# Shaping an antibody against VirK

Our target was the bacterial protein VirK. Its site combined a helical stretch with several strands and loops, offering both acidic side chains and small nonpolar surfaces.

The target sequence: MIAKKLLIALSIAVPCVSAHAGPTIRLSGLTEVENALNQGASVSVAVDLSKCAPAGTTSTPGTTRGGLRINAYRITPDGTLSFADEHATVDASGQPIWQFIRYQVKPDQTVAFSTDLFALPSYNRLAPRISYACAIDQGIAFFVERH

The starting antibody Fv: VH: DVQLQESGPSLVKPSQTLSLTCSVTGDSIRIGSWSWIRKFPGNRLEYMGFVFFFGGTYYNPSLKSRISITRDTSKNQYYLDLNSVTTEDTATYYCANSYAEYWGQGTLVTVSA VL: DIVLTQSPATLSVTPGNSVSLSCRASQSINQRLHWYQQKSHESPRLLIKYASTLESGIPSRFSGSGSGTDFTLSINSVETEDFGMYFCQQQYGKLFTFGGGTKLEIK

Folding the sequences together gives this model.
Amino acid sequence: MIAKKLLIALSIAVPCVSAHAGPTIRLSGLTEVENALNQGASVSVAVDLSKCAPAGTTSTPGTTRGGLRINAYRITPDGTLSFADEHATVDASGQPIWQFIRYQVKPDQTVAFSTDLFALPSYNRLAPRISYACAIDQGIAFFVERH
Amino acid sequence: DVQLQESGPSLVKPSQTLSLTCSVTGDSIRIGSWSWIRKFPGNRLEYMGFVFFFGGTYYNPSLKSRISITRDTSKNQYYLDLNSVTTEDTATYYCANSYAEYWGQGTLVTVSA
Amino acid sequence: DIVLTQSPATLSVTPGNSVSLSCRASQSINQRLHWYQQKSHESPRLLIKYASTLESGIPSRFSGSGSGTDFTLSINSVETEDFGMYFCQQQYGKLFTFGGGTKLEIK
């Protein structure tokens, strides 16, 4: 039916060109990330723990892939850029938990990744801290959207 | 107690490759980053580069065509190879962690005919 | 590359007097500036990190100040054990460069 195809074509004629962000620029160093954040830029993080090494008491290879946008950060006195992510979620048995994920970016471009799990509502620790050693462009990558 | 110790020849002829070993005890090189730094006779320090825990490297651009830093995690050692040396490469060579907090004793390498 | 210029090149002082050593960066490095001491036949020793934080075990007569491009290492009441070379280092760039050094010697 030719008439039905014409009605569908009119409904689809609006491309979302205005949804395009500018090009994404990879930040290759701690101070590039810090400077972008200090200027109010939006910085995104890509995570692939399979490219990191187990650290601390962690002995199993990481498998998590994910991302976040840095909402809040601080520079500690030792020059570390610190930021975090947190999730309220449920475990496999349906019990509510809090997951805290912390990122510490060091001057030599290494990144400490750690996660802590707490039971709700008690806030008791559920497991030992899980830790991975990563680096900028090795398991952890940073991007800024250019305007 | 992190300790670093350089070893290798003290005399190298021009055009040869300078090869040094750093043995690390009290910490694992599977984590962090590990560097080579040299001091010239005029008391100038030069950060030569470092190797990451995953085997990637970052080199001083002035040395990039000649330098190689590698590691052997099973021996907890990392290595410096500097190709095509000249008398201007005569220096005391130090291994150190990337932040230069822990230093080896240093080894004087003389490049002469 | 970030260039660090230390001045003076040589500083002669009588023990008991106080001195200040200068380090200037070719661009802002915020507070990512460290100070090292190297005595004859010894490896460099970290004194001050992040411009002003005294390393554990370093005497309180050492202090650091500055941010951006201009940094100072101060030694109050210089002791005979303090003579030697002093270097600044930046850890702002990917390459951690050193200054040319200041030789502290007995007057």

Every structure and binding verdict here came from computation, not experiment. Numbering runs sequentially along each chain; binder residues carry VH or VL, and unprefixed residues are VirK's.

## VH I31V + VH F54L

We began with VH I31V + VH F54L, a poorer predicted binder than the starting design, which remained the incumbent. Valine lost isoleucine's contact with A133, and leucine only grazed the target where phenylalanine had rested against A135 and Q138. Both smaller side chains probably lacked reach.

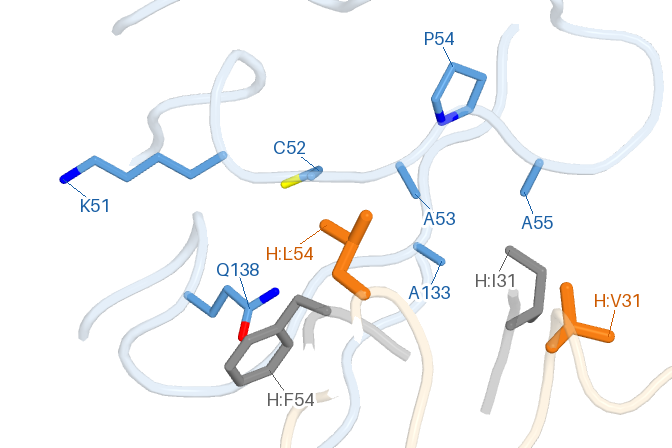
VH I31V + VH F54L near A53, A133 and Q138, with old side chains gray, new ones orange and target residues blue. These views use one predicted model apiece and draw its polar contacts as dashes; only those that persist from model to model count as bonds in the text.

## VH G56R + VH Y99S

VH G56R + VH Y99S was a better predicted binder and became the incumbent. Where glycine had made no steady contact, arginine hydrogen-bonded to the I136 backbone. Serine gave up tyrosine's hold on P107 and D108, so the arginine and new hydrogen bonds elsewhere plausibly outweighed that loss.

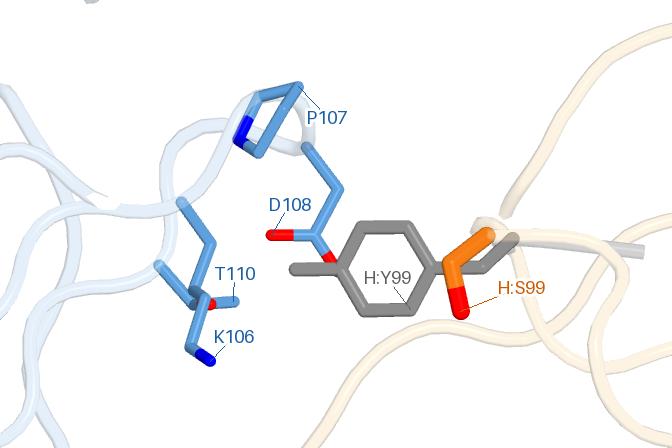
VH Y99S beside P107 and D108.

## VH R56H + VL F96Y

VH R56H + VL F96Y gave a far poorer predicted binder. It could not be placed reliably, leaving no new contacts to interpret. Histidine may have fallen short of I136, or tyrosine's hydroxyl may have crowded the ring's seat on P107.

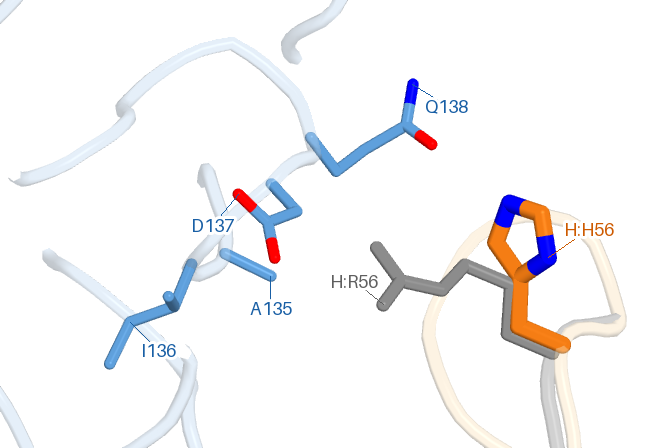
VH R56H laid onto the incumbent's pose, near I136 and D137.

## VH F52I + VH S99Y

With VH F52I + VH S99Y came a better predicted binder, and both substitutions were kept. Isoleucine lay against T110, whereas phenylalanine had met A135. The restored tyrosine covered P107 and D108 and hydrogen-bonded to the latter's side chain and backbone, perhaps compensating for the bond VH S98 lost there.

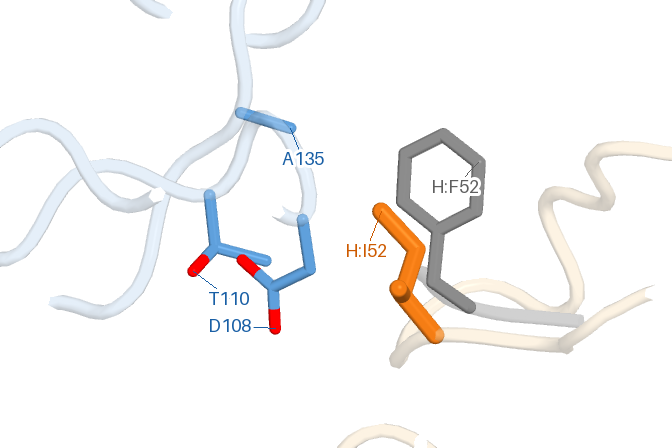
VH F52I among D108, T110 and A135.

## VH I52S + VH F54G

The candidate VH I52S + VH F54G was a poorer predicted binder. Serine retained little of isoleucine's contact with T110, and glycine removed the ring lying against K51, C52, A53 and Q138. The loop probably buried too little nonpolar surface.

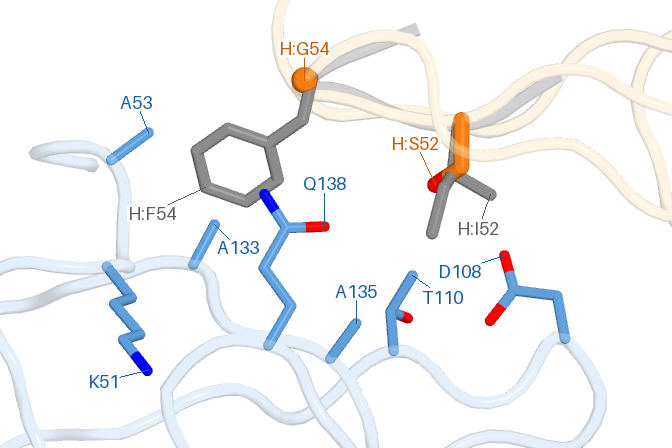
VH I52S + VH F54G near A53, T110 and Q138.

## VH F54H + VL F96S

VH F54H + VL F96S also made a poorer predicted binder. Histidine kept A53 and hydrogen-bonded to Q138 but left K51 and C52, while serine abandoned P107. VH Y99 lost its bonds to D108 too, and the new polar contact apparently could not compensate.

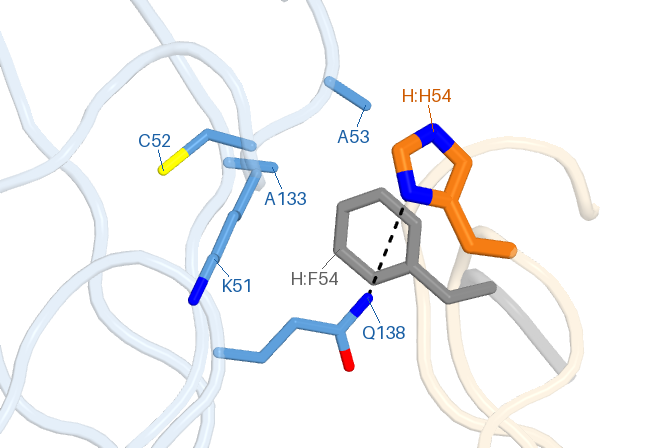
VH F54H beside A53 and Q138.

## VH R56N + VL Y50R

Pairing VH R56N + VL Y50R yielded a poorer predicted binder. The shorter asparagine lost the I136 backbone bond. Arginine might have seemed a natural partner for acidic D78, yet it merely lay against P77 and D78, forming no salt bridge and forfeiting tyrosine's bond to the D78 backbone.

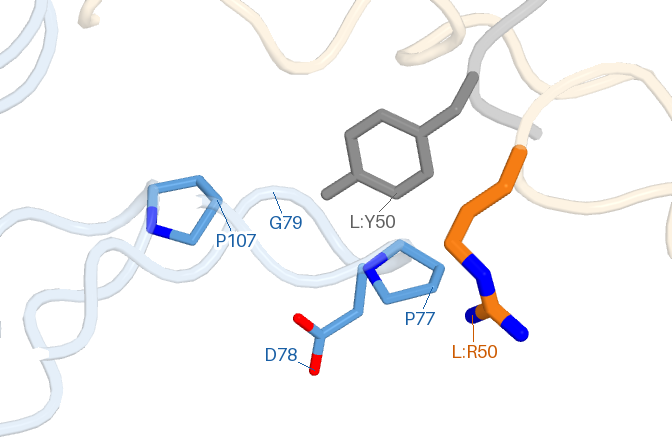
VL Y50R beside P77, D78 and G79.

## VH Y99H + VL R32K

VH Y99H + VL R32K came out a poorer predicted binder. Histidine held P107 but released D108. Lysine preserved the E34 salt bridge but lost arginine's contacts with T31 and G79, including a backbone hydrogen bond. Charge alone seemingly could not replace the broad guanidinium group.

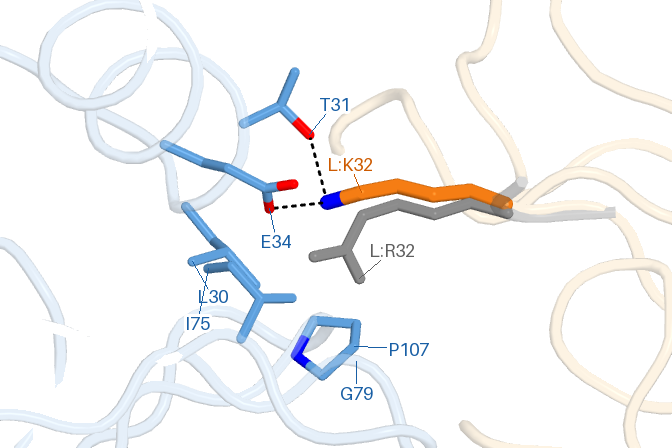
VL R32K near T31, E34 and G79.

## VH R30E + VH R56Q

Next, VH R30E + VH R56Q was a poorer predicted binder. The arginines had hydrogen-bonded to the backbone at P54 and I136, respectively, and both bonds vanished. Glutamate had no side-chain donor to offer, and glutamine was probably too short.

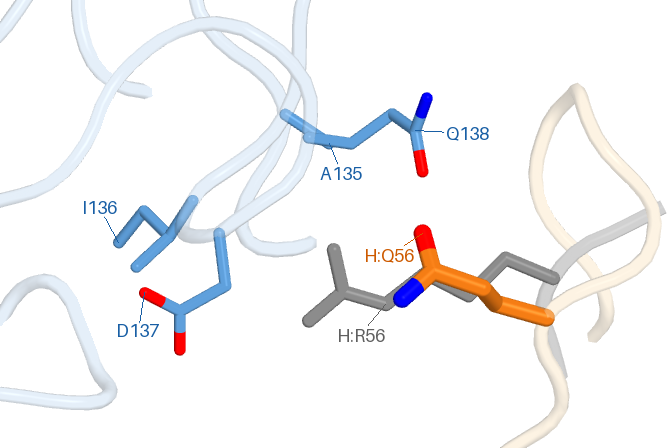
VH R56Q near I136 and Q138.

## VH F54L + VH Y58A

VH F54L + VH Y58A produced a poorer predicted binder. Leucine only brushed K51 and Q138, where phenylalanine had sat firmly, and alanine lost tyrosine's contact with Q109. Removing both rings likely left the surfaces less closely fitted.

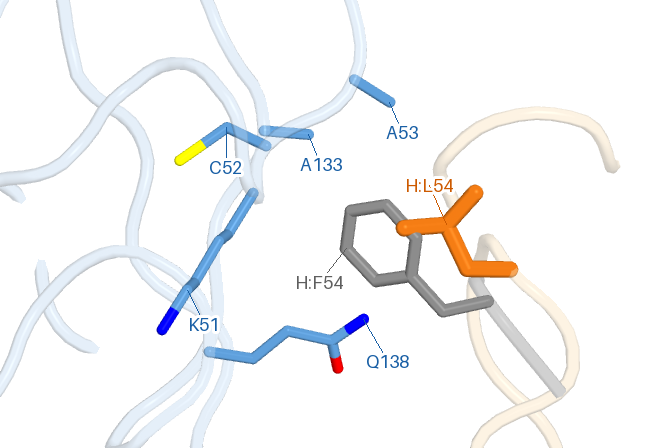
VH F54L near K51, A53 and Q138.

## VL N30T + VL Y92I

The candidate VL N30T + VL Y92I was a poorer predicted binder. Threonine gave up only faint contacts with the helix. Isoleucine's backbone still bonded to T31, but tyrosine's packing there and its bond to N35 disappeared, plausibly the greater cost.

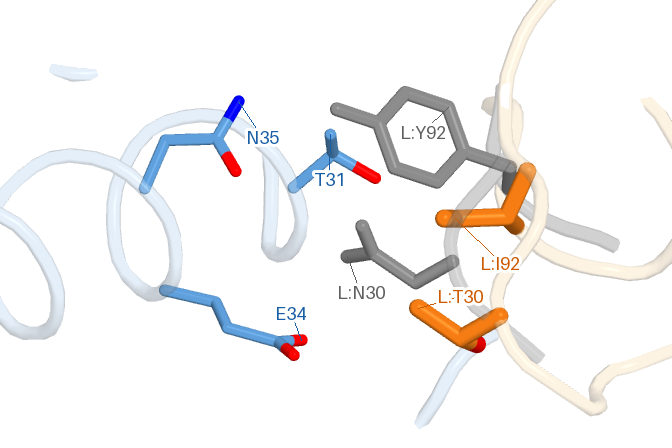
VL N30T + VL Y92I beside T31, E34 and N35.

## VH I52W + VL Y92F

VH I52W + VL Y92F was a far poorer predicted binder. Tryptophan met A135 instead of T110, and its bulk may have displaced VH F50, VH F53 and VH Y58, which all lost contacts. Phenylalanine stayed on T31 but had no hydroxyl for N35.

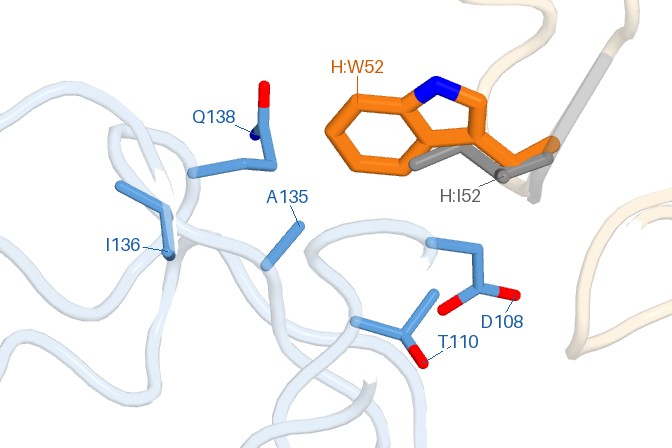
VH I52W near T110 and A135.

## VH I52L + VH Y99L

VH I52L + VH Y99L made a better predicted binder and took over as the incumbent. VH L52 only skimmed D108 and T110, loosening isoleucine's contact with the latter. VH L99 lost tyrosine's hydrogen bonds but lay along K106, P107 and D108, while VH S98 regained its bond to D108. This suggested a useful division of labor, with leucine covering the loop and serine satisfying the carboxylate.

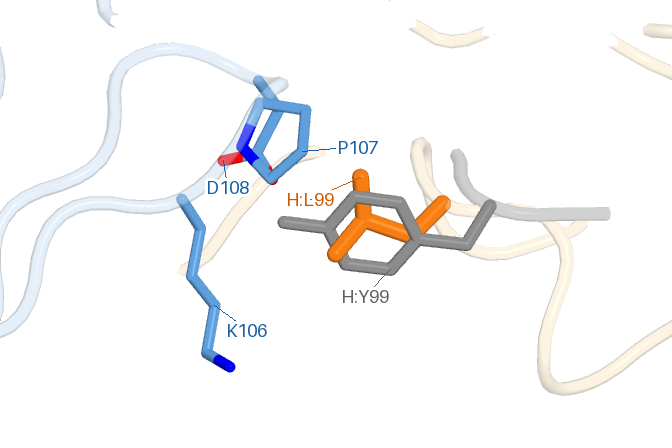
VH Y99L beside K106, P107 and D108.

## VH L52S + VL F96V

Against this incumbent, VH L52S + VL F96V was a far poorer predicted binder. No trustworthy arrangement emerged to explain it. The leucine had touched VirK only lightly and the phenylalanine had covered P107; shrinking both may have hollowed out the interface.

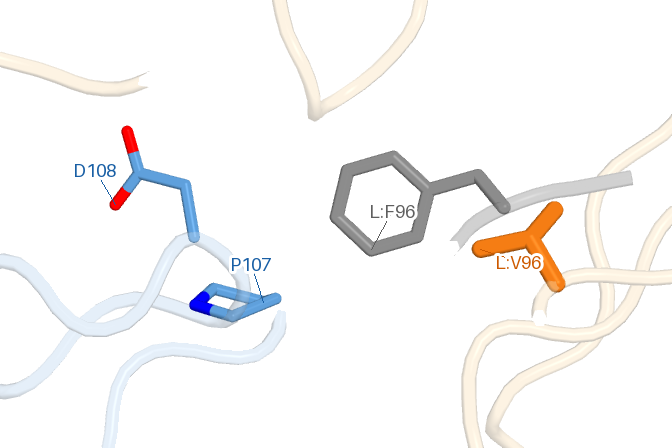
VL F96V laid onto the incumbent's pose, near P107 and D108.

## VH L99F + VL Y92N

VH L99F + VL Y92N gave a poorer predicted binder. Phenylalanine kept P107 and D108 but missed K106, and VH S98 lost its D108 bond, perhaps nudged by the ring. Of tyrosine's contacts with T31 and N35, asparagine retained only the backbone bond to T31.

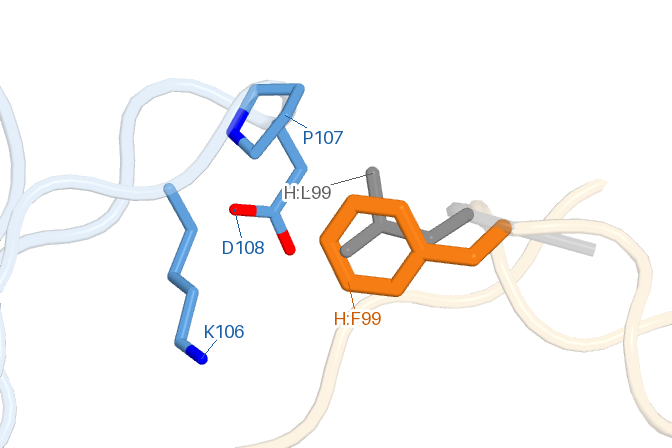
VH L99F beside K106, P107 and D108.

## VH F53M + VL T53A

VH F53M + VL T53A was a comparable predicted binder, so the incumbent stayed. Methionine kept A133 and C134, while VH F54 picked up the A53 contact it dropped. Alanine lost threonine's bond to the P77 backbone, which was apparently dispensable or offset elsewhere.

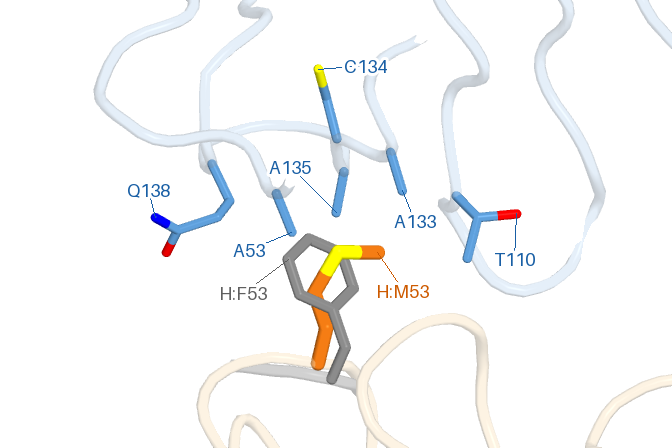
VH F53M near A53, A133 and C134.

## VH S98Y + VL Y92Q

VH S98Y + VL Y92Q was a far poorer predicted binder. Its placement was too uncertain to assign contacts. Tyrosine may not have fitted where serine bonded to D108, and glutamine removed the phenolic side chain that had engaged T31 and N35.

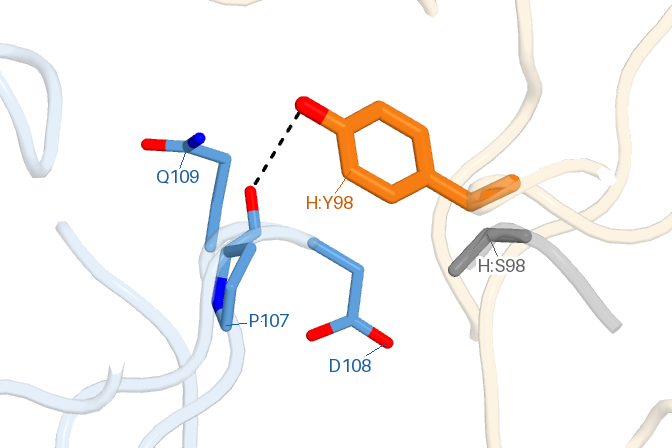
VH S98Y laid onto the incumbent's pose, near P107, D108 and Q109.

## VH F52L + VH G56R + VH Y99L

The best design overall carried VH F52L + VH G56R + VH Y99L. It was a far better predicted binder than the start, with a confidently modelled interface.

Its sequence: VH: DVQLQESGPSLVKPSQTLSLTCSVTGDSIRIGSWSWIRKFPGNRLEYMGFVLFFGRTYYNPSLKSRISITRDTSKNQYYLDLNSVTTEDTATYYCANSLAEYWGQGTLVTVSA VL: DIVLTQSPATLSVTPGNSVSLSCRASQSINQRLHWYQQKSHESPRLLIKYASTLESGIPSRFSGSGSGTDFTLSINSVETEDFGMYFCQQQYGKLFTFGGGTKLEIK

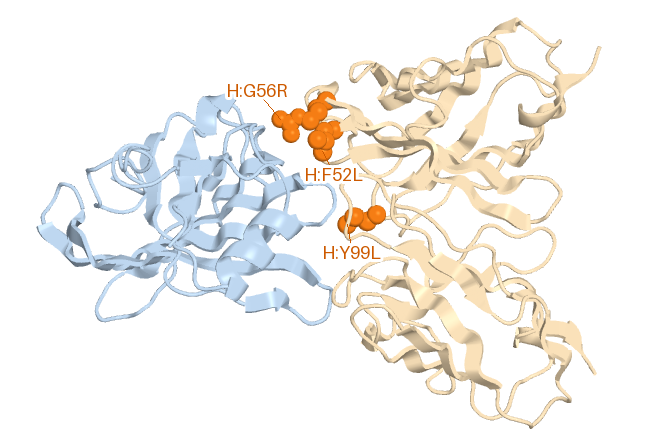
The whole complex, with VirK pale blue, the binder pale orange and the side chains of VH F52L + VH G56R + VH Y99L as orange spheres.

So what did VirK want? Substitutions always came in pairs, so preferences at single positions remained inferences. Around P107 and D108, the predictions favored nonpolar cover from VH L99 and VL F96 beside a small hydrogen-bond donor, VH S98. Along A133 to Q138, they favored hydrophobic bulk at VH I31, VH F53 and VH F54, with methionine tolerated in place of VH F53, and the long VH R56 reaching the backbone. A medium aliphatic side chain suited VH position 52.

Toward the helix and D78, they favored side chains that combined packing with polar bonds during the series: VL R32, VL Y50 and VL Y92. They disfavored candidates that shrank VH F54 or VL F96, shortened VH R56, replaced VL Y92, or put tryptophan at VH position 52 or tyrosine at VH position 98.